Interviewer: The target is a phage tail terminator protein from Bacillus: MDFLERLKEFLESLDTFADHIAVGVLSDGNSIAFRPIPAQPPIKYLDGRKSLSYGFQVLVRHSDQLKAIQTTESISQTLDDLPKGAIKSENNSFAFLFCSISTPTNYVEQDSSGWVYTALFSANLSII

The starting minibinder is: SREALLQAALVRLADYSDRNPVDFQEGKRELQRAANDPAFMEELERMLERPDLDMDDVLRQARRYAAAQ

Here is the predicted structure of the unmutated complex.
């Protein structure tokens, strides 16, 4: 299932201060990263469909605190508003249903490079 | 859990919106707003357990609980 790669490309397509999105940890300076939360087992419904709640966390660092907050909020709202099929598998391993905010924007830390904010999400996928 | 129950309802709504003239994003926001009321979440659990689940009724109840806030 190629959802991680498609999510990275989707996040990189957004109009933010970051051209590239790190996977795992924040890079130096003003940056954005995301990382998967351990996957839950697929859920099989009575009609034979299987779904997966794919959890992930977005982290945003910026030297301007309001920019860090605003970017995290903008990403959150964009993800929450995504229509069905907005993120497409290249190998037909999943269909994107919707994304929900699990944990809204919250403060993580201030480090020497700036302010870090985060939000957590659940992408619901149909899998076969 | 409350989150799991809401996600189950959203999966059902997504399926329903494929076959019926319902705006998924509008219904999602209505469910999310109603989910702040524990009484709605108890009723939602009962509705989702029924084999004759009617998503129009689920959305109607969500609007009712949201209007009472």
């Amino acid at each position: 299932m190629d959802f991680l790669e498609r999510l990275k490309e989707f996040l990189e397509s957004l109009d933010t201060f970051a051209d590239h999105i790190a996977v795992g940890v924040l890079s130096d300076g003003n940056s954005i990263a995301f990382r998967p939360i351990p996957a839950q087992p697929p859920i099989k419904y009575l009609d034979g469909r299987k779904s997966l709640s794919y959890g992930f966390q977005v982290l945003v660092r910026h030297s301007d605190q309001l920019k860090a907050i605003q970017t995290t909020e903008s990403i959150s709202q964009t993800l929450d508003d995504l229509p069905k099929g907005a993120i497409k598998s290249e190998n037909n391993s999943f269909a994107f249903l919707f994304c929900s905010i699990s944990t809204p924007t919250n403060y993580v830390e201030q480090d020497s490079s700036g302010w870090v904010y985060t939000a957590l999400f659940s992408a619901n996928l149909s899998i076969i | 859990s409350r989150e799991a129950l809401l996600q189950a309802a959203l999966v059902r709504l997504a399926d329903y919106s494929d076959r019926n003239p319902v705006d998924f994003q509008e219904g999602k926001r209505e469910l999310q707003r109603a989910a702040n009321d524990p009484a709605f979440m108890e009723e939602l659990e009962r509705m989702l357990e029924r084999p004759d689940l009617d998503m129009d009724d689920v959305l109607r109840q969500a609007r009712r609980y949201a209007a009472a806030q």

Designer: Every structure and outcome here is a computed prediction, with no binding measurements behind it.

Interviewer: Characterise the outcome of changing the binder's Glu3 to Ser, Gln7 to His and Gln32 to Arg.

Designer: Predicted binding is impaired. In the starting design, helix 1 hydrogen bonds through Glu3 to target Ser102 and through Gln7 to target Ser53 and Ser122, while Gln32 in helix 2 only grazes the target. The variant cannot be placed reliably, and no single substitution can be blamed. The starting design remains the current lead.

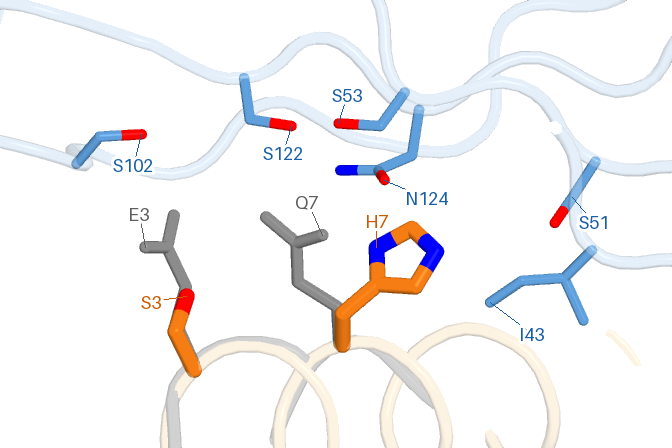
Gln7 to His and Glu3 to Ser near target Ser53, Ser102 and Ser122, with old side chains gray, new ones orange and target residues blue. Each close-up shows one of several predicted models, with close polar atoms joined by dashes; the text goes by what most predictions agree on, which may be fewer bonds.

Interviewer: Do Leu10 to Glu, Arg12 to Met and Arg29 to Lys undermine what the current lead does well?

Designer: Yes, the prediction worsens. Both arginines hardly reach the target, but Leu10 in helix 1 rests against target Phe98. Putting a charge beside that ring is a plausible cost, though there is no dependable pose to check.

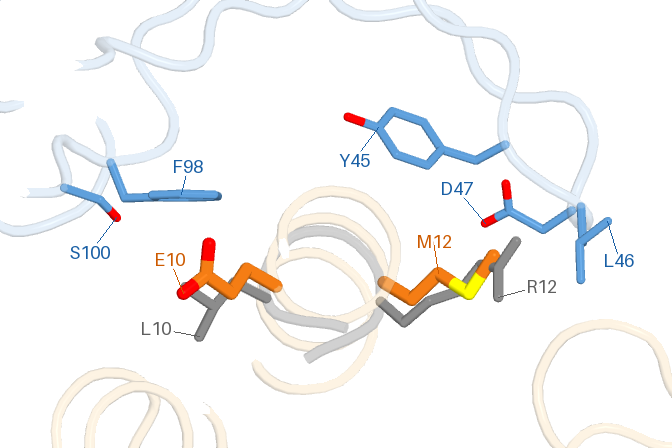
Leu10 to Glu and Arg12 to Met, with target Tyr45 and Phe98.

Interviewer: Which direction does binding move with Asp15 to Ala?

Designer: It stays flat in the prediction, so Asp15 is retained. This helix 1 residue only brushes target Arg49, and alanine makes no lasting contact, so little seems to be at stake.

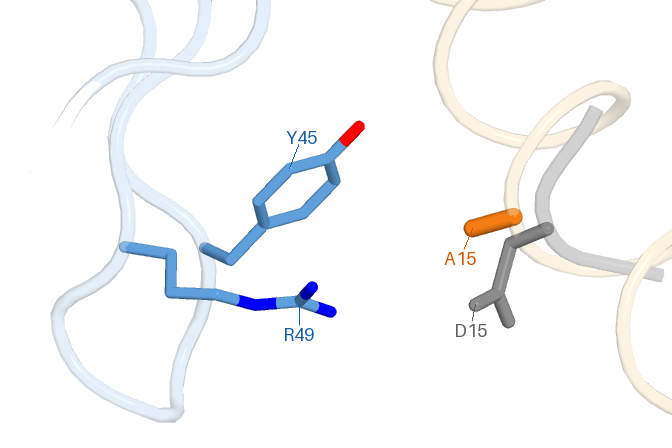
Asp15 to Ala, with target Tyr45 and Arg49.

Interviewer: Does Glu3 to Gln weaken the interaction?

Designer: No, the modelled interaction is essentially unaffected, and the current lead stands. The hydrogen bond to target Ser102 fades to a light touch, and binder Gln7 loses its bond to target Ser53. Neither bond appears essential.

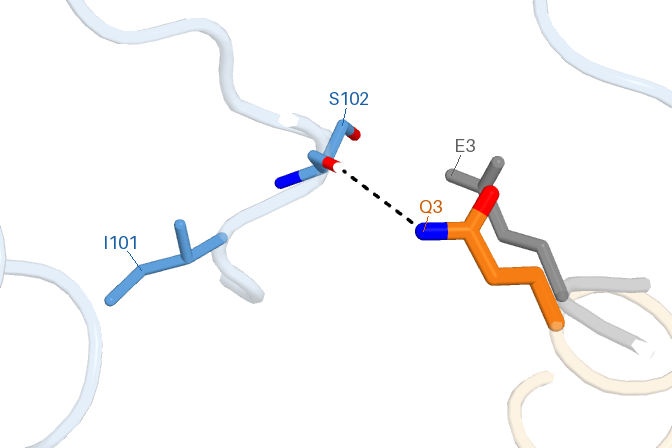
Glu3 to Gln, with target Ile101 and Ser102.

Interviewer: Characterise the outcome of Asp18 to Tyr.

Designer: Computed binding is impaired. Asp18 in helix 1 forms a salt bridge with target Lys84, which a neutral tyrosine cannot reproduce. That may be why the variant finds no convincing placement.

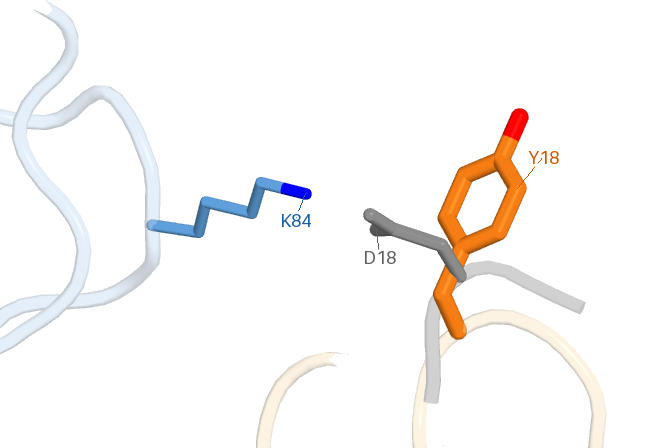
Asp18 to Tyr, with target Lys84.

Interviewer: Do Val11 to Ala, Lys28 to Arg and Arg29 to Glu undermine the current lead?

Designer: Yes, they are predicted to. Val11 in helix 1 lies against target Tyr45 and Phe98. Lys28 in helix 2 pairs with target Asp80 and hydrogen bonds to the backbone of Asp80 and Cys99. Alanine offers less nonpolar surface, arginine may not fit lysine's site, and glutamate brings negative charge near target Asp81. With the variant's pose uncertain, any of these could matter.

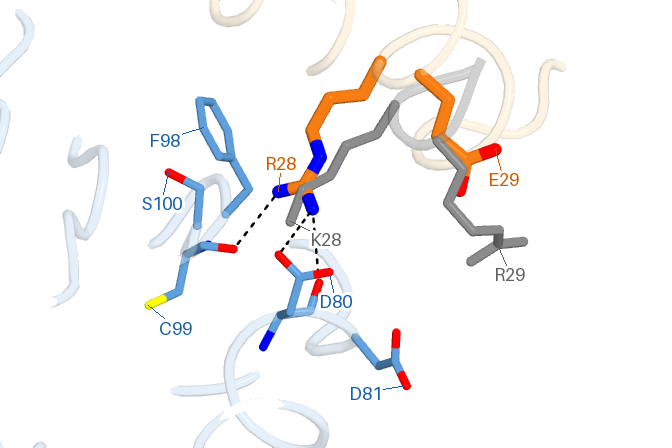
Lys28 to Arg and Arg29 to Glu, with target Asp80, Asp81 and Cys99.

Interviewer: Which way does binding move with Glu3 to Asn, Gln7 to Tyr and Ala8 to Ile?

Designer: Downward, by prediction. Ala8 has no stable contact to lose, whereas the other two bond to target serines. Added bulk might crowd this end of helix 1, but no reliable complex emerges to show it.

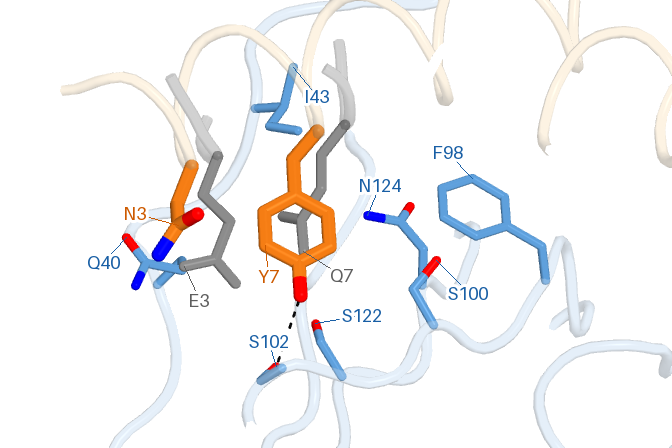
Gln7 to Tyr and Glu3 to Asn, with target Ser100, Ser102 and Ser122.

Interviewer: Do Leu10 to Tyr, Ala14 to Leu and Ala35 to Lys weaken the interaction?

Designer: No, the predicted interaction tightens greatly, and this variant becomes the current lead. Tyr10 keeps the contact with target Phe98 and extends to Ser100. Where Ala14 only skimmed target Lys84, leucine nestles against Lys84, Leu97 and Phe98. In helix 2, Lys35 reaches the target backbone at Ile101 and Ser102, making hydrogen bonds where alanine had no steady contact. Binder Gln7 also trades target Ser53 for Ser100. Fuller packing and new bonds could both help, but their shares cannot be separated.

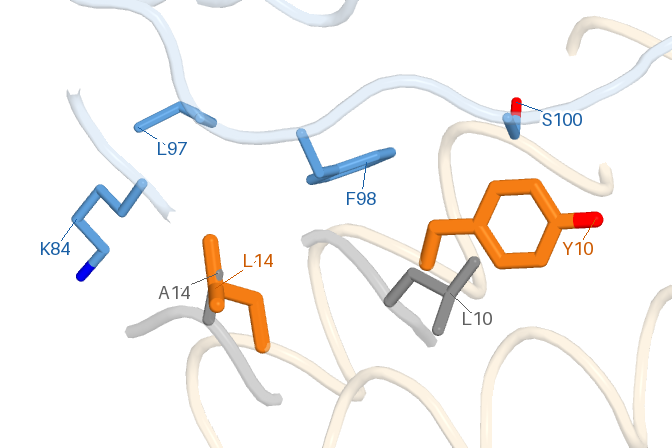
Leu10 to Tyr and Ala14 to Leu, with target Lys84, Leu97, Phe98 and Ser100.

Interviewer: How would you characterise Arg29 to Met?

Designer: It impairs modelled binding. Although marginal at the start, Arg29 in the current lead forms salt bridges from helix 2 to target Asp80 and Asp81. Methionine holds neither, which suggests that this charge pairing matters.

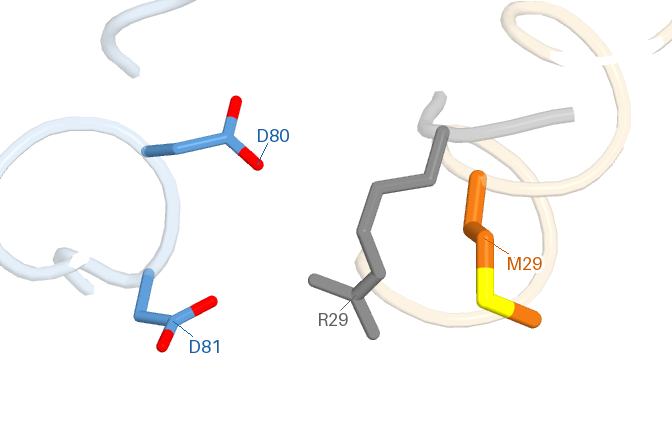
Arg29 to Met, with target Asp80 and Asp81.

Interviewer: Do Asp15 to Glu, Phe24 to Val and Lys28 to Glu undermine the current lead?

Designer: Yes, predicted binding falls sharply, and no trustworthy pose remains. Valine shrinks the helix 2 side chain that meets target Phe98, Glu28 reverses the charge facing target Asp80, and position 15 stays acidic near target Asp47. The first two look costlier, but that is an inference.

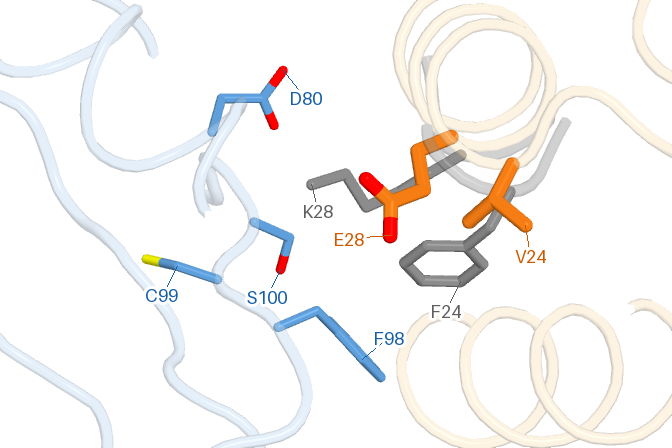
Lys28 to Glu and Phe24 to Val, laid onto the earlier design's pose, with target Asp80, Phe98 and Cys99.

Interviewer: Which direction does binding take with Arg29 to Glu alone?

Designer: Steeply downward in the prediction. Both salt bridges disappear, and glutamate finds no steady partner. It fares worse than methionine, probably because it adds repulsion from target Asp80 and Asp81 to the lost attraction.

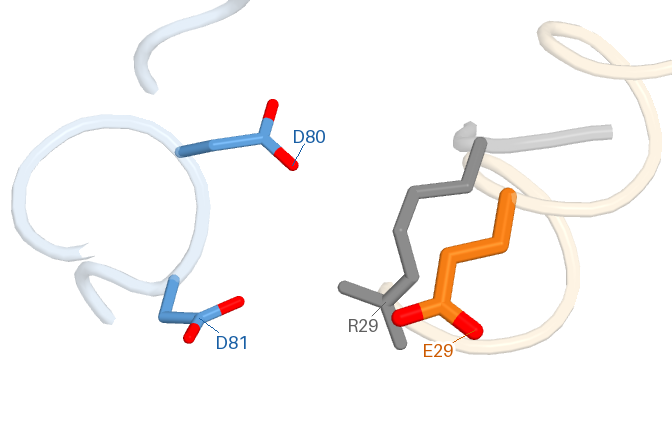
Arg29 to Glu, with target Asp80 and Asp81.

Interviewer: Does Asp18 to Asn weaken the interaction?

Designer: Yes, the computed interaction weakens. The salt bridge to target Lys84 is lost, and although binder Asp15 no longer sits close to the like charge of target Asp47, that does not compensate. Asparagine is nearly aspartate's size, so together with the tyrosine result this points to a need for negative charge.

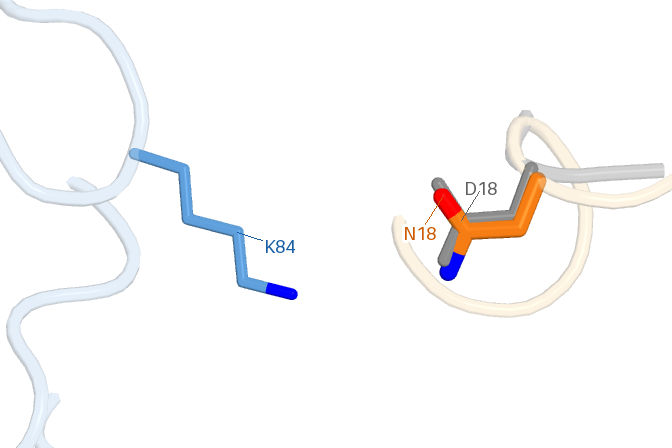
Asp18 to Asn, with target Lys84.

Interviewer: Characterise the outcome of Leu14 to Ile.

Designer: Binding is expected to suffer. Isoleucine still meets target Lys84, Leu97 and Phe98. Elsewhere, binder Glu3 loses its bond to target Ser102, and binder Lys28 gains packing against target Ser100. Branching nearer the backbone might shift the fit, but the contacts give no clear explanation.

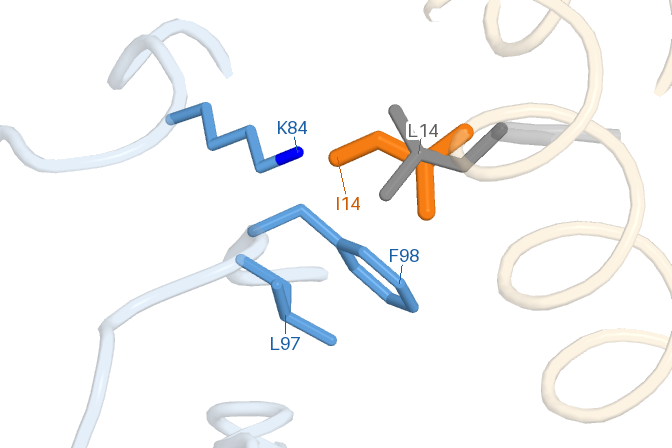
Leu14 to Ile, with target Lys84, Leu97 and Phe98.

Interviewer: Do Gln7 to Glu, Ala8 to Gly and Arg29 to Gln undermine the current lead?

Designer: Yes, the modelled outcome is worse. Position 7 switches its hydrogen bonds from target Ser100 and Asn124 to Ser53 and Ser122. Glycine gives up the contact Ala8 now makes with target Tyr45, and Gln29 merely grazes target Asp81. Again, binder Glu3 loses its bond while Lys28 gains packing. Losing the Arg29 salt bridges fits the earlier results, though glycine may also loosen the helix.

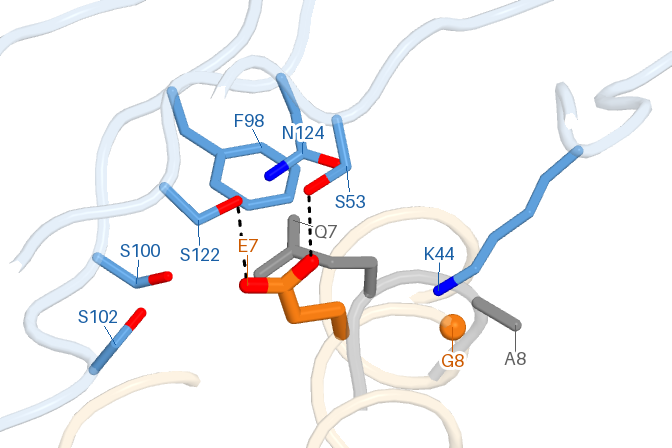
Gln7 to Glu and Ala8 to Gly, with target Ser53, Ser100, Ser122 and Asn124.

Interviewer: Which direction does binding move with Leu48 to Met?

Designer: Upward, as computed, so Met48 joins the current lead. It sits in helix 3, where neither side chain makes a consistent target contact. The contacts do not explain the gain; an effect on the binder's own packing is only a possibility.

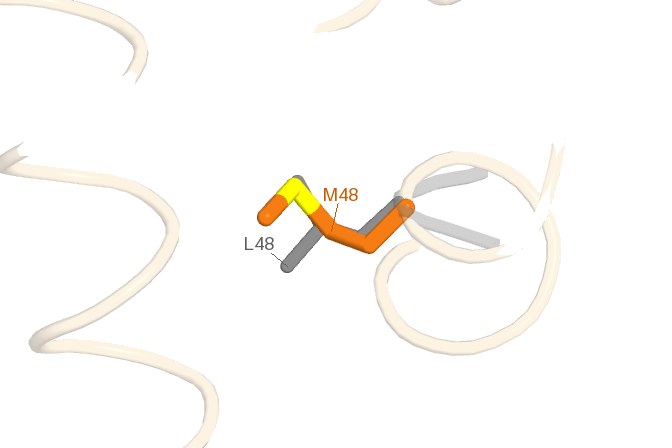
Leu48 to Met, with no target residue close enough to draw.

Interviewer: Does Glu45 to Arg weaken the interaction?

Designer: No, the predicted interaction is much the same, and Glu45 stays. Neither residue engages the target from this helix 3 position, which may be why reversing the charge is tolerated.

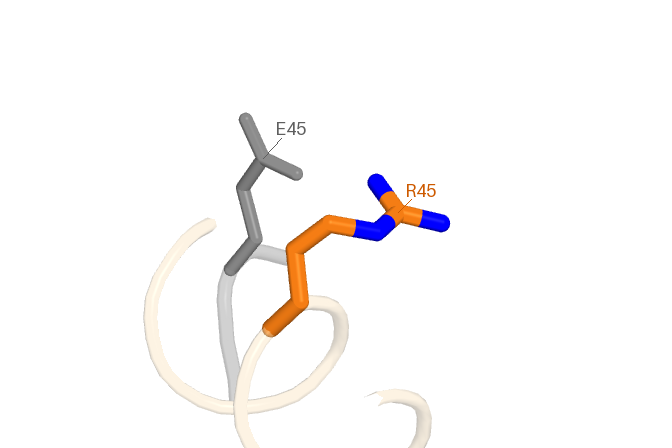
Glu45 to Arg, with no target residue near enough to show.

Interviewer: How would you characterise Phe24 to Tyr?

Designer: Predicted binding is severely impaired. Phe24 leans against target Phe98, and with just one added hydroxyl the binder has no reliable placement. The site may lack room for that polar group, or a hydrogen bond partner for it.

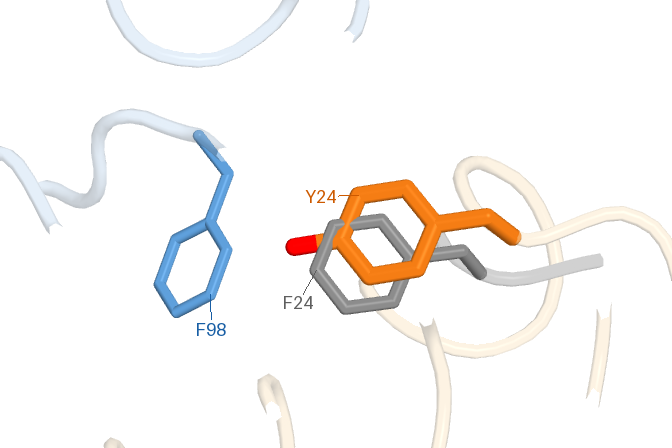
Phe24 to Tyr, with target Phe98.

Interviewer: Do Ala4 to Val, Tyr10 to Met and Arg29 to Glu undermine the current lead?

Designer: Yes, computed binding declines. Val4 in helix 1 gains packing against target Ile43, but Met10 keeps only target Phe98, and Glu29 forfeits both salt bridges. Binder Glu3, Gln7 and Leu14 also lose contacts with target Ser102, Ser100 and Phe98, respectively. Glu29 is harmful alone, so the other two substitutions cannot be judged from this.

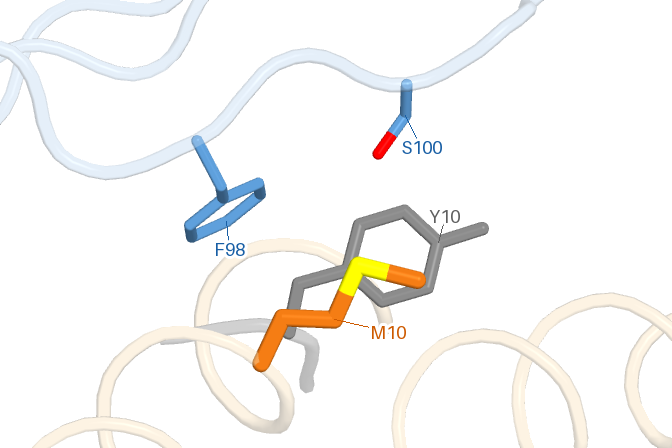
Tyr10 to Met, with target Phe98 and Ser100.

Interviewer: Which way does binding move with Gln32 to Arg alone?

Designer: Upward in the prediction, and the substitution is kept. In the current lead, Gln32 hydrogen bonds to target Asp80. Arginine makes that a salt bridge and also lies against target Ile101, although binder Lys35 loses its bond to that residue's backbone. More positive charge seems to suit this acidic patch. The same substitution was in the very first variant, so a losing group can contain a change that helps in another setting.

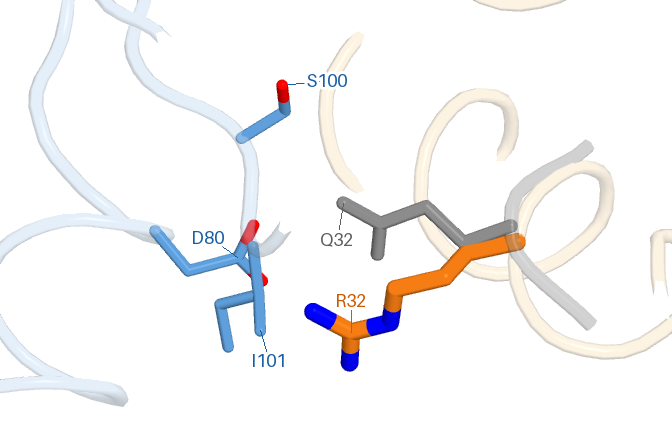
Gln32 to Arg, with target Asp80, Ser100 and Ile101.

Interviewer: Which design comes out best overall?

Designer: The one carrying Leu10 to Tyr, Ala14 to Leu, Gln32 to Arg, Ala35 to Lys and Leu48 to Met. It is predicted to bind far better than the start, with a confidently modelled interface. Its sequence is: SREALLQAAYVRLLDYSDRNPVDFQEGKRELRRAKNDPAFMEELERMMERPDLDMDDVLRQARRYAAAQ

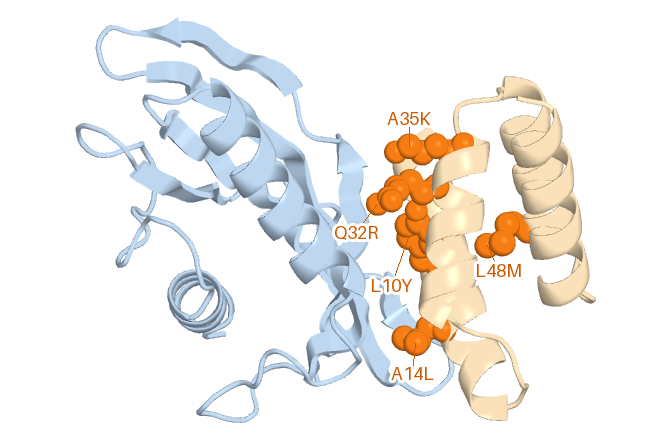
The whole final complex, with the target pale blue, the binder pale orange and side chains that differ from the start as orange spheres.

Interviewer: What does this target want from a binder?

Designer: The predictions favor a close-fitting hydrophobic cluster around target Phe98, built from binder Tyr10, Val11, Leu14 and Phe24. Beside it they favor complementary charges: binder Asp18 opposite target Lys84, and binder Lys28, Arg29 and Arg32 facing the patch formed by target Asp80 and Asp81. Polar side chains at binder positions 3, 7, 25 and 35 add hydrogen bonds to the target's serines and backbone, though position 3 tolerates glutamine. Away from the interface, methionine is preferred to leucine at 48, for reasons that remain unclear.

They argue against neutralising binder position 18 or 29, and especially against an acid at 29. They also discourage treating similar side chains as interchangeable within the cluster: isoleucine at 14 lowers predicted binding, and tyrosine at 24 lowers it sharply.